Designing a minibinder for an ACT domain-containing protein from Sutterella

Target: MKTKDILVSIIGLDEPGIVAATAETLTRLGCNIEQMTQTTLRDQFTAVYLVNKPEDIENKNIRLEIQTAYDAKKFHLTVSIRDVETAEGKAAAGEPFIVSIWGHDRNDIIATFARIFAEQRINVEGLKAFRIEDDQSLQVFEVVIPEQVDTRSLHRIMGERAKRMGLRLSMQHAAIFEAIHRVRVV

Starting binder: SRAKKRLKRLLREVIYYFDKNDEEKFYEAIDRLLRYLRRNPEKFSEGTRLLTIAIVSELIFEMEERQ

This is the structural model for those sequences.
């Protein structure tokens, strides 16, 4: 049958019932939700739905139907839709690591370390940033390090960069991190 | 707070045995620290828990490099 995958992205004020309104609308339109993820940042809701739609319904019509449902519930949300694009020839060949940086807060921590990751072709799969007491901060990167990257050398390079910035750094394989705390890094 | 003081004391014990290069007591101190965190999730923010884990993880890495 004629179907294709789309991404439905939602952002705005968090309120009860958003998922129900979204899912009910998509079901009515003959769509199937394949996967979804959501999070809340303070009082803001954001979510991405991987959706399989009938090919003969246009994305703009799906977006309009969802927005209409949100307006009827008086939700304050923005919806966007895009076709799924597939990266050609990529298999995430690498190991998951957790890199944490902490110390006195400064506005360039994430940019500095994210650039190092990008230069080494290391994908950042997640990032959490925390304000700690006394103007301290913690950044926690979840990364996938390709096998060709020398992780001991990377650990040393990033540690030296952190030290020059007056910061501390930790780098551990994700399995070790989980075993220590029995916590999934989100 | 009282919970933060206890967390700091537990972390100081980890560092003490790390500095003494006492691997057995180092891991015992870590176990006490991590058990306290896991059993008291409402007393600590996510940031405090993750910072504690980051510190412990780097100390474990350094202890194992000594071996």
């Amino acid at each position: 049958m004629k179907t294709k995958d789309i991404l439905v992205s939602i952002i705005g004020l968090d309120e009860p019932g958003i998922v129900a309104a979204t899912a009910e609308t998509l079901t009515r339109l003959g769509c199937n939700i394949e996967q979804m993820t959501q999070t809340t940042l303070r009082d803001q809701f954001t979510a991405v739905y991987l959706v399989n739609k009938p090919e003969d319904i246009e994305n703009k019509n799906i977006r309009l139907e969802i927005q209409t449902a949100y307006d009827a519930k008086k939700f304050h949300l923005t919806v966007s839709i895009r076709d799924v694009e597939t990266a050609e020839g990529k298999a995430a060949a690498g190991e998951p690591f957790i890199v944490s940086i902490w110390g006195h807060d400064r506005n360039d921590i994430i940019a500095t370390f994210a650039r190092i990751f990008a230069e080494q072709r290391i994908n950042v799969e997640g990032l959490k940033a925390f304000r700690i007491e006394d103007d301290q901060s913690l950044q926690v990167f979840e990364v996938v390090i390709p096998e060709q990257v020398d992780t001991r050398s990377l650990h040393r390079i990033m540690g030296e960069r952190a030290k020059r910035m007056g910061l501390r750094l930790s780098m551990q394989h994700a399995a070790i991190f989980e075993a220590i705390h029995r916590v999934r890094v989100v | 707070s009282r919970a933060k003081k206890r967390l700091k004391r537990l972390l100081r014990e980890v560092i003490y045995y790390f500095d003494k290069n006492d691997e057995e007591k180092f891991y015992e101190a870590i176990d006490r620290l991590l058990r306290y965190l896991r059993r008291n999730p409402e007393k600590f923010s996510e940031g405090t828990r993750l910072l504690t884990i980051a510190i412990v993880s780097e100390l474990i890495f350094e202890m194992e490099e000594r071996q």

Every structure and effect described here is computed by a predictive model rather than measured.

Problem: Tell me what the binder mutations I53→T and E58→D do to predicted affinity for the target.

Solution: They raise it, making this mutant the incumbent, the design that receives the next mutations. Both sit on binder helix 3. T53 keeps isoleucine's packing against target F177, I180 and H181, and its hydroxyl adds a hydrogen bond to H181. The shorter D58 trades hydrogen bonds with target H155 and Q172 for packing on W102 and a salt bridge to R168. Either mutation could be responsible.

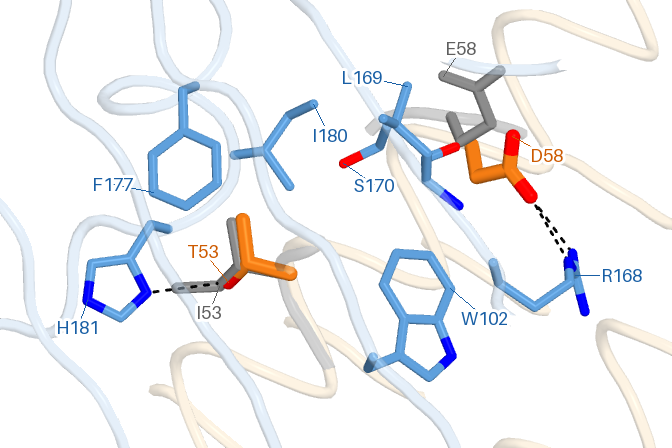
Binder I53→T and E58→D near target H181, W102 and R168, with old side chains gray, new ones orange and target residues blue. Throughout, dashed lines are the polar contacts of just the one model drawn; some don't hold up in repeat predictions, and the text doesn't count them.

Problem: Say what L51→I with D58→E does to the modelled interaction.

Solution: Nothing notable, so the incumbent stays. On helix 3, I51 keeps target W102 but loses I132 and L138. E58 leaves R168 to hydrogen-bond with target H155 and the M171 backbone. A loss and a gain may be cancelling.

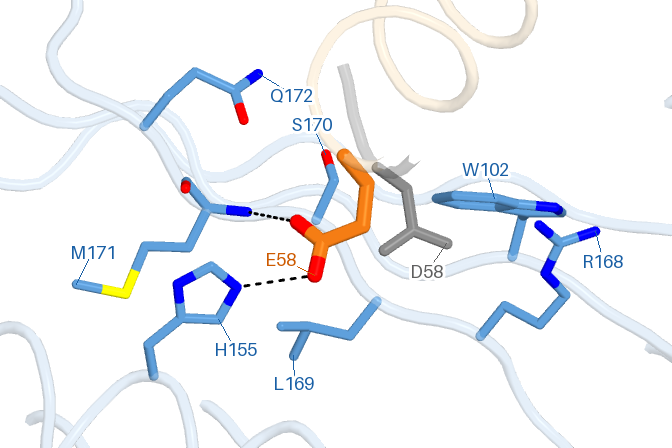
D58→E near target H155, R168 and M171.

Problem: How would F61→Y change the predicted interaction?

Solution: It would strengthen it, and Y61 is carried forward. Both rings pack against target H155 from helix 3. The added hydroxyl has no evident partner, so the contacts leave the gain unexplained.

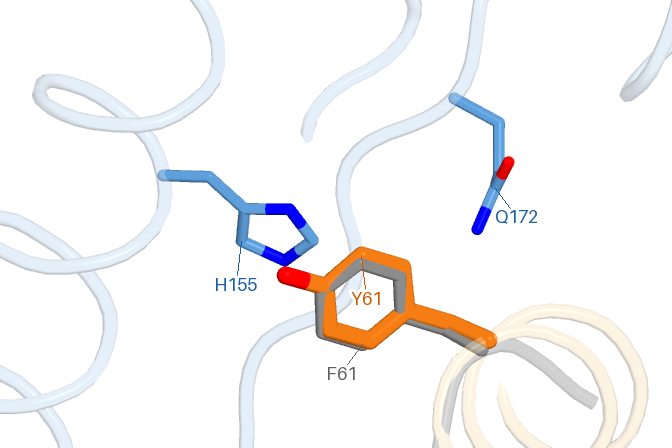
F61→Y beside target H155 and Q172.

Problem: Does the mutant with R49→Q and T53→W retain less predicted affinity than the incumbent?

Solution: Yes, and it is set aside. On helix 3, R49 only grazes target H181, while Q49 hydrogen-bonds to R184. W53 extends its packing to target Q172 but loses the hydrogen bond to H181, and binder V56 leaves target I180. Tryptophan may be too bulky here.

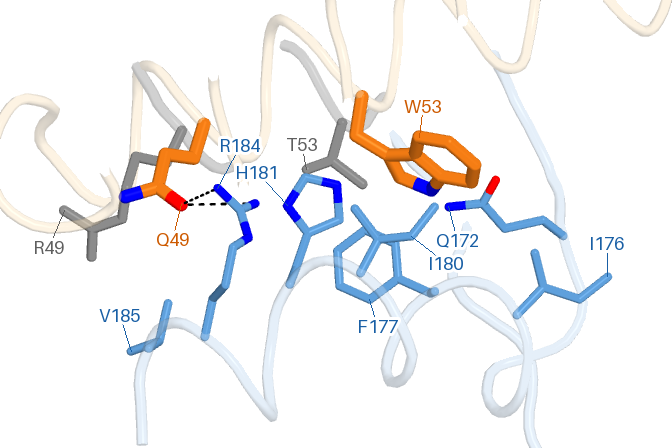
R49→Q and T53→W near target F177, H181 and R184.

Problem: True or false: the mutant with L34→V and L51→R is predicted to bind less tightly than the incumbent.

Solution: True, by a wide margin, so it is dropped. Shortening L34 on helix 2 nearly removes its contact with target I180. R51 keeps target W102 and exchanges L138 for I132, bringing a charge into a hydrophobic patch. Both mutations are plausibly costly.

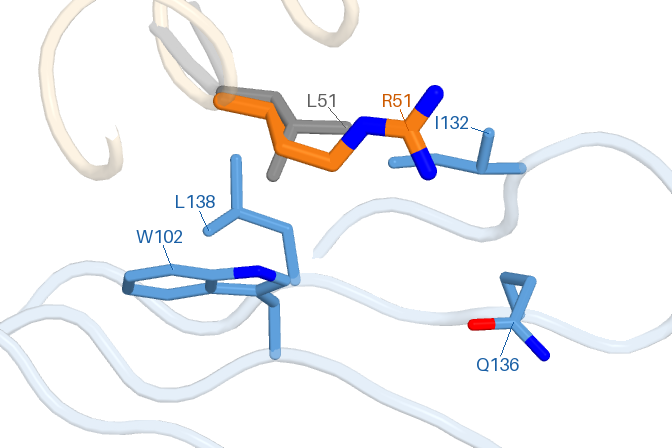
L51→R near target W102, I132 and L138.

Problem: Tell me what E46→K and I55→Y do to computed affinity.

Solution: They lower it sharply, and neither is kept. Reversing the charge at position 46 on helix 3 turns a salt bridge with target K128 into likely repulsion. Y55 keeps target W102 and reaches R168, but binder D58 loses its hold on W102, perhaps through crowding.

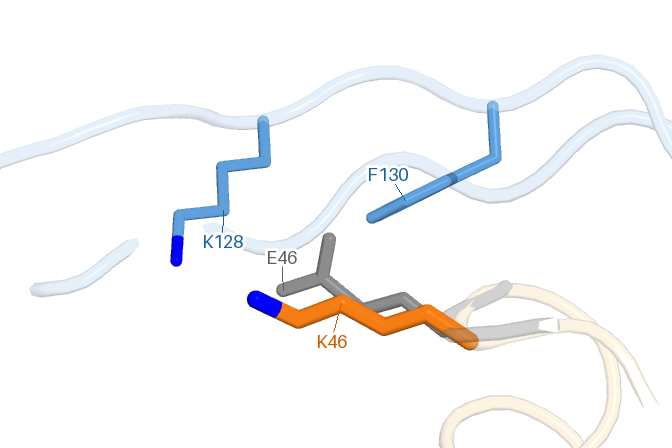
E46→K beside target K128 and F130.

Problem: Say what R38→K with L51→G does to the predicted interaction.

Solution: It loosens it greatly, and the incumbent stands. From helix 2, R38 hydrogen-bonds to the backbone of target A179, I180 and R182, whereas lysine merely rests against V185. Glycine at 51 gives up leucine's packing on target W102 and L138 and may also destabilize the helix.

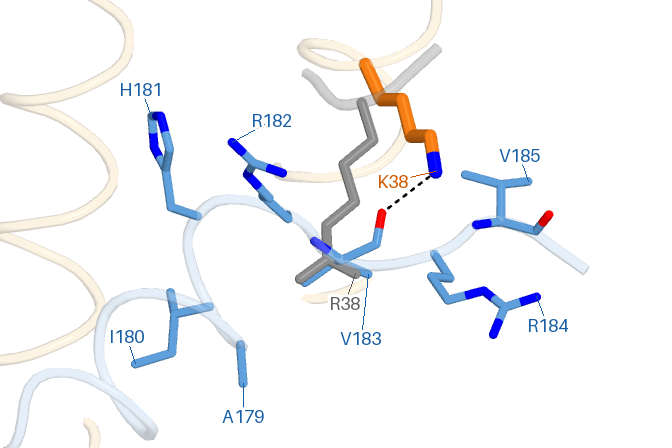
R38→K near target A179, I180, R182 and V185.

Problem: How would R38→D and E46→Q change the modelled interaction?

Solution: They would weaken it, so both are discarded. The short, acidic D38 cannot reproduce arginine's hydrogen bonds to the target backbone. Neutral Q46 still lies against target F130 but forfeits the K128 salt bridge. The cost could come from either site.

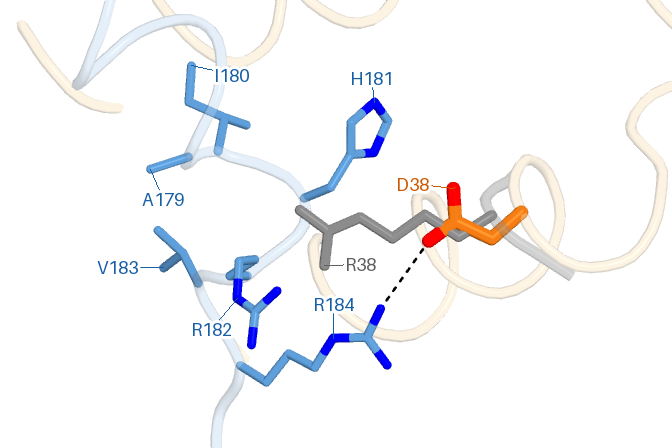
R38→D near target I180, H181 and R182.

Problem: Does the mutant with K4→S and L51→G retain less predicted affinity than the incumbent?

Solution: Yes, far less, and it goes no further. S4 on helix 1 loses lysine's salt bridge to target E133, and G51 again vacates the W102 and L138 patch. Both glycine mutants fare very poorly, which points toward the missing leucine.

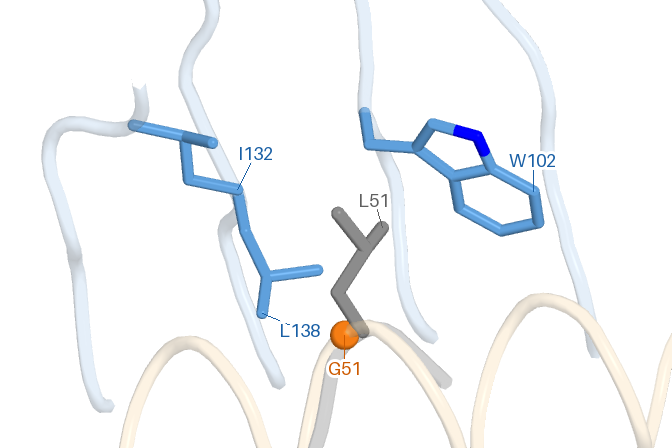
L51→G near target W102, I132 and L138.

Problem: True or false: the mutant with R38→H and D58→E is expected to bind less tightly than the incumbent.

Solution: False; it is predicted to bind more tightly and becomes the incumbent. H38 keeps a hydrogen bond to the target's I180 backbone and both packs against and hydrogen-bonds to R182. The restored E58 gives up R168 but reaches target H155, Q172 and the M171 backbone with hydrogen bonds, while packing on L169 and S170. Neither mutation can be credited alone.

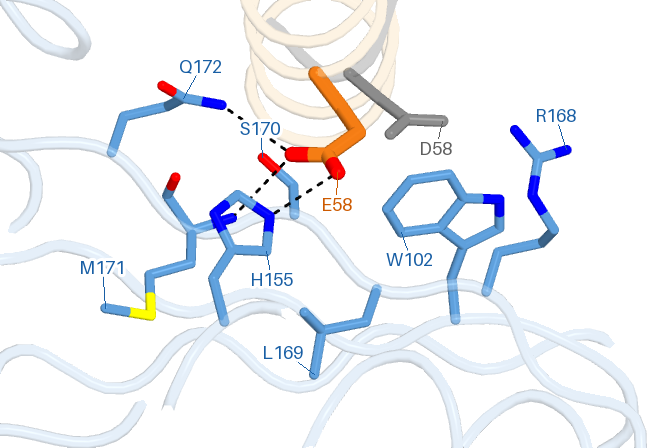
D58→E near target H155, M171 and Q172.

Problem: Tell me what Y61→F does to predicted affinity.

Solution: It leaves it about unchanged, so Y61 stays. Either ring packs against target H155. Tyrosine's earlier advantage may be modest or depend on the rest of the binder.

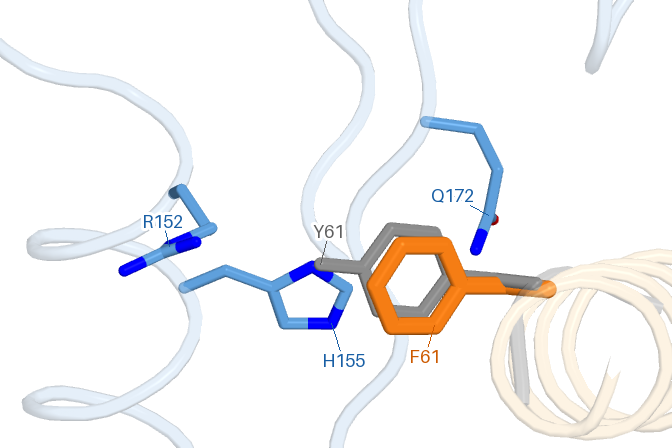
Y61→F near target R152, H155 and Q172.

Problem: Say what H38→D with A54→Q does to the computed interaction.

Solution: It loosens it drastically, and the mutant is rejected. In the incumbent, A54 on helix 3 nestles against target W102, with its backbone hydrogen-bonded to S170. Glutamine may not fit there, and aspartate may lose histidine's hold on target R182. The mutant cannot be placed reliably on the target, so both explanations are tentative.

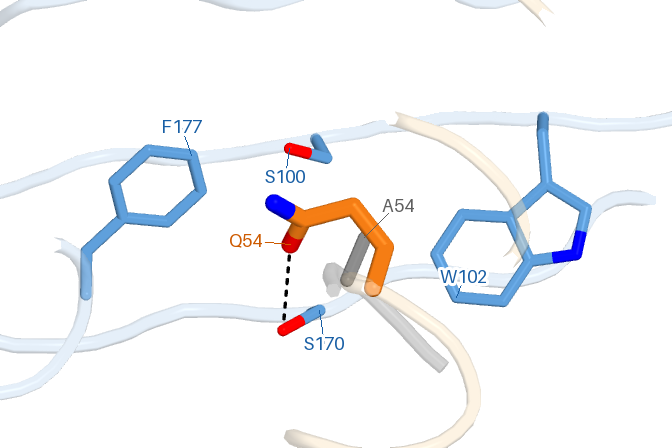
A54→Q near target S100, W102 and S170.

Problem: How would K4→L change the predicted interaction?

Solution: It likely wouldn't change it, and K4 remains. Leucine only brushes target E133, so that salt bridge appears dispensable. This strengthens the case that L51→G caused the drop seen when it accompanied K4→S.

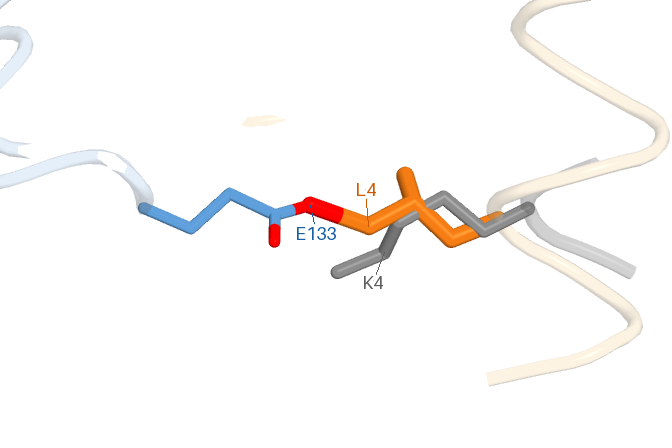
K4→L beside target E133.

Problem: Does the mutant with I15→E and E58→Q retain less predicted affinity than the incumbent?

Solution: No, it retains about the same, and the incumbent holds. Position 15 on helix 1 makes no lasting target contact with either residue. Q58 keeps the H155 hydrogen bond and S170 packing on the target but loses L169, M171 and Q172. A negative charge seems optional here.

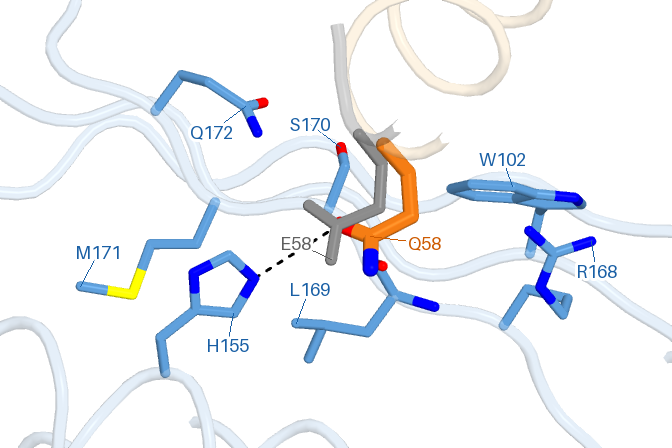
E58→Q near target H155, S170 and Q172.

Problem: True or false: the mutant with H38→A and L50→F is predicted to bind less tightly than the incumbent.

Solution: False; predicted binding is roughly equal, and neither mutation is adopted. A38 loses histidine's hydrogen bonds. F50 on helix 3 keeps target F130, V140, F177 and H181 and adds K128, although binder E46 loses its salt bridge there. Extra packing, including binder V56 and I60 against target I180, may compensate.

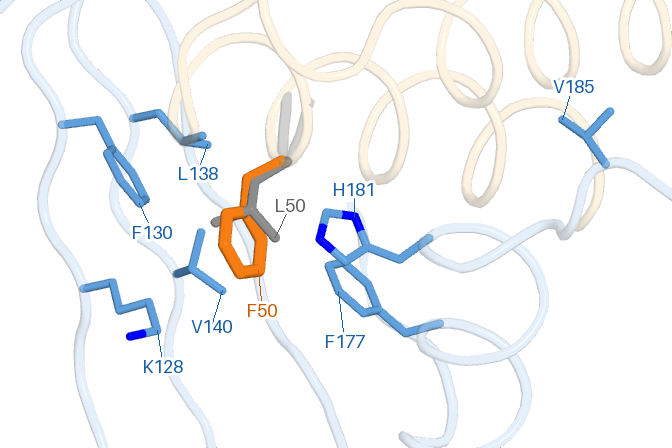
L50→F among target K128, F130, V140 and F177.

The best design overall carries R38→H, I53→T and F61→Y, with E58 back as it began. Its modelled interface is confident, and its predicted binding is far better than the starting binder's.

Final binder: SRAKKRLKRLLREVIYYFDKNDEEKFYEAIDRLLRYLHRNPEKFSEGTRLLTTAIVSELIYEMEERQ

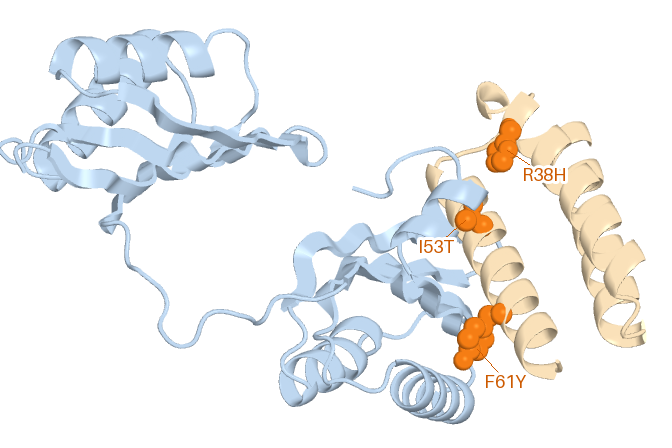
The final complex, with the target pale blue, the binder pale orange and side chains that differ from the start as orange spheres.

The predictions favor a binder whose helix 3 covers the target's hydrophobic surface. They favor leucine at 51 against target W102 and L138, a large hydrophobic residue at 50 against F130, V140 and F177, and a compact threonine at 53 bonded to H181. The best design also keeps A54 and I55 against target W102, and L34 against I180.

Around this core, they favor an acid at binder 46 facing target K128, a hydrogen-bonding glutamate or glutamine at 58, and an aromatic ring at 61 against H155. Histidine at 38 suits the target's I180 and R182, though it may be replaceable. Positions 4 and 15 appear permissive.

The clearest thing to avoid is glycine at 51. Arginine at 51, lysine at 46, aspartate at 38 and larger residues at 53, 54 or 55 also appear in mutants with weaker predicted binding, though always alongside a second mutation.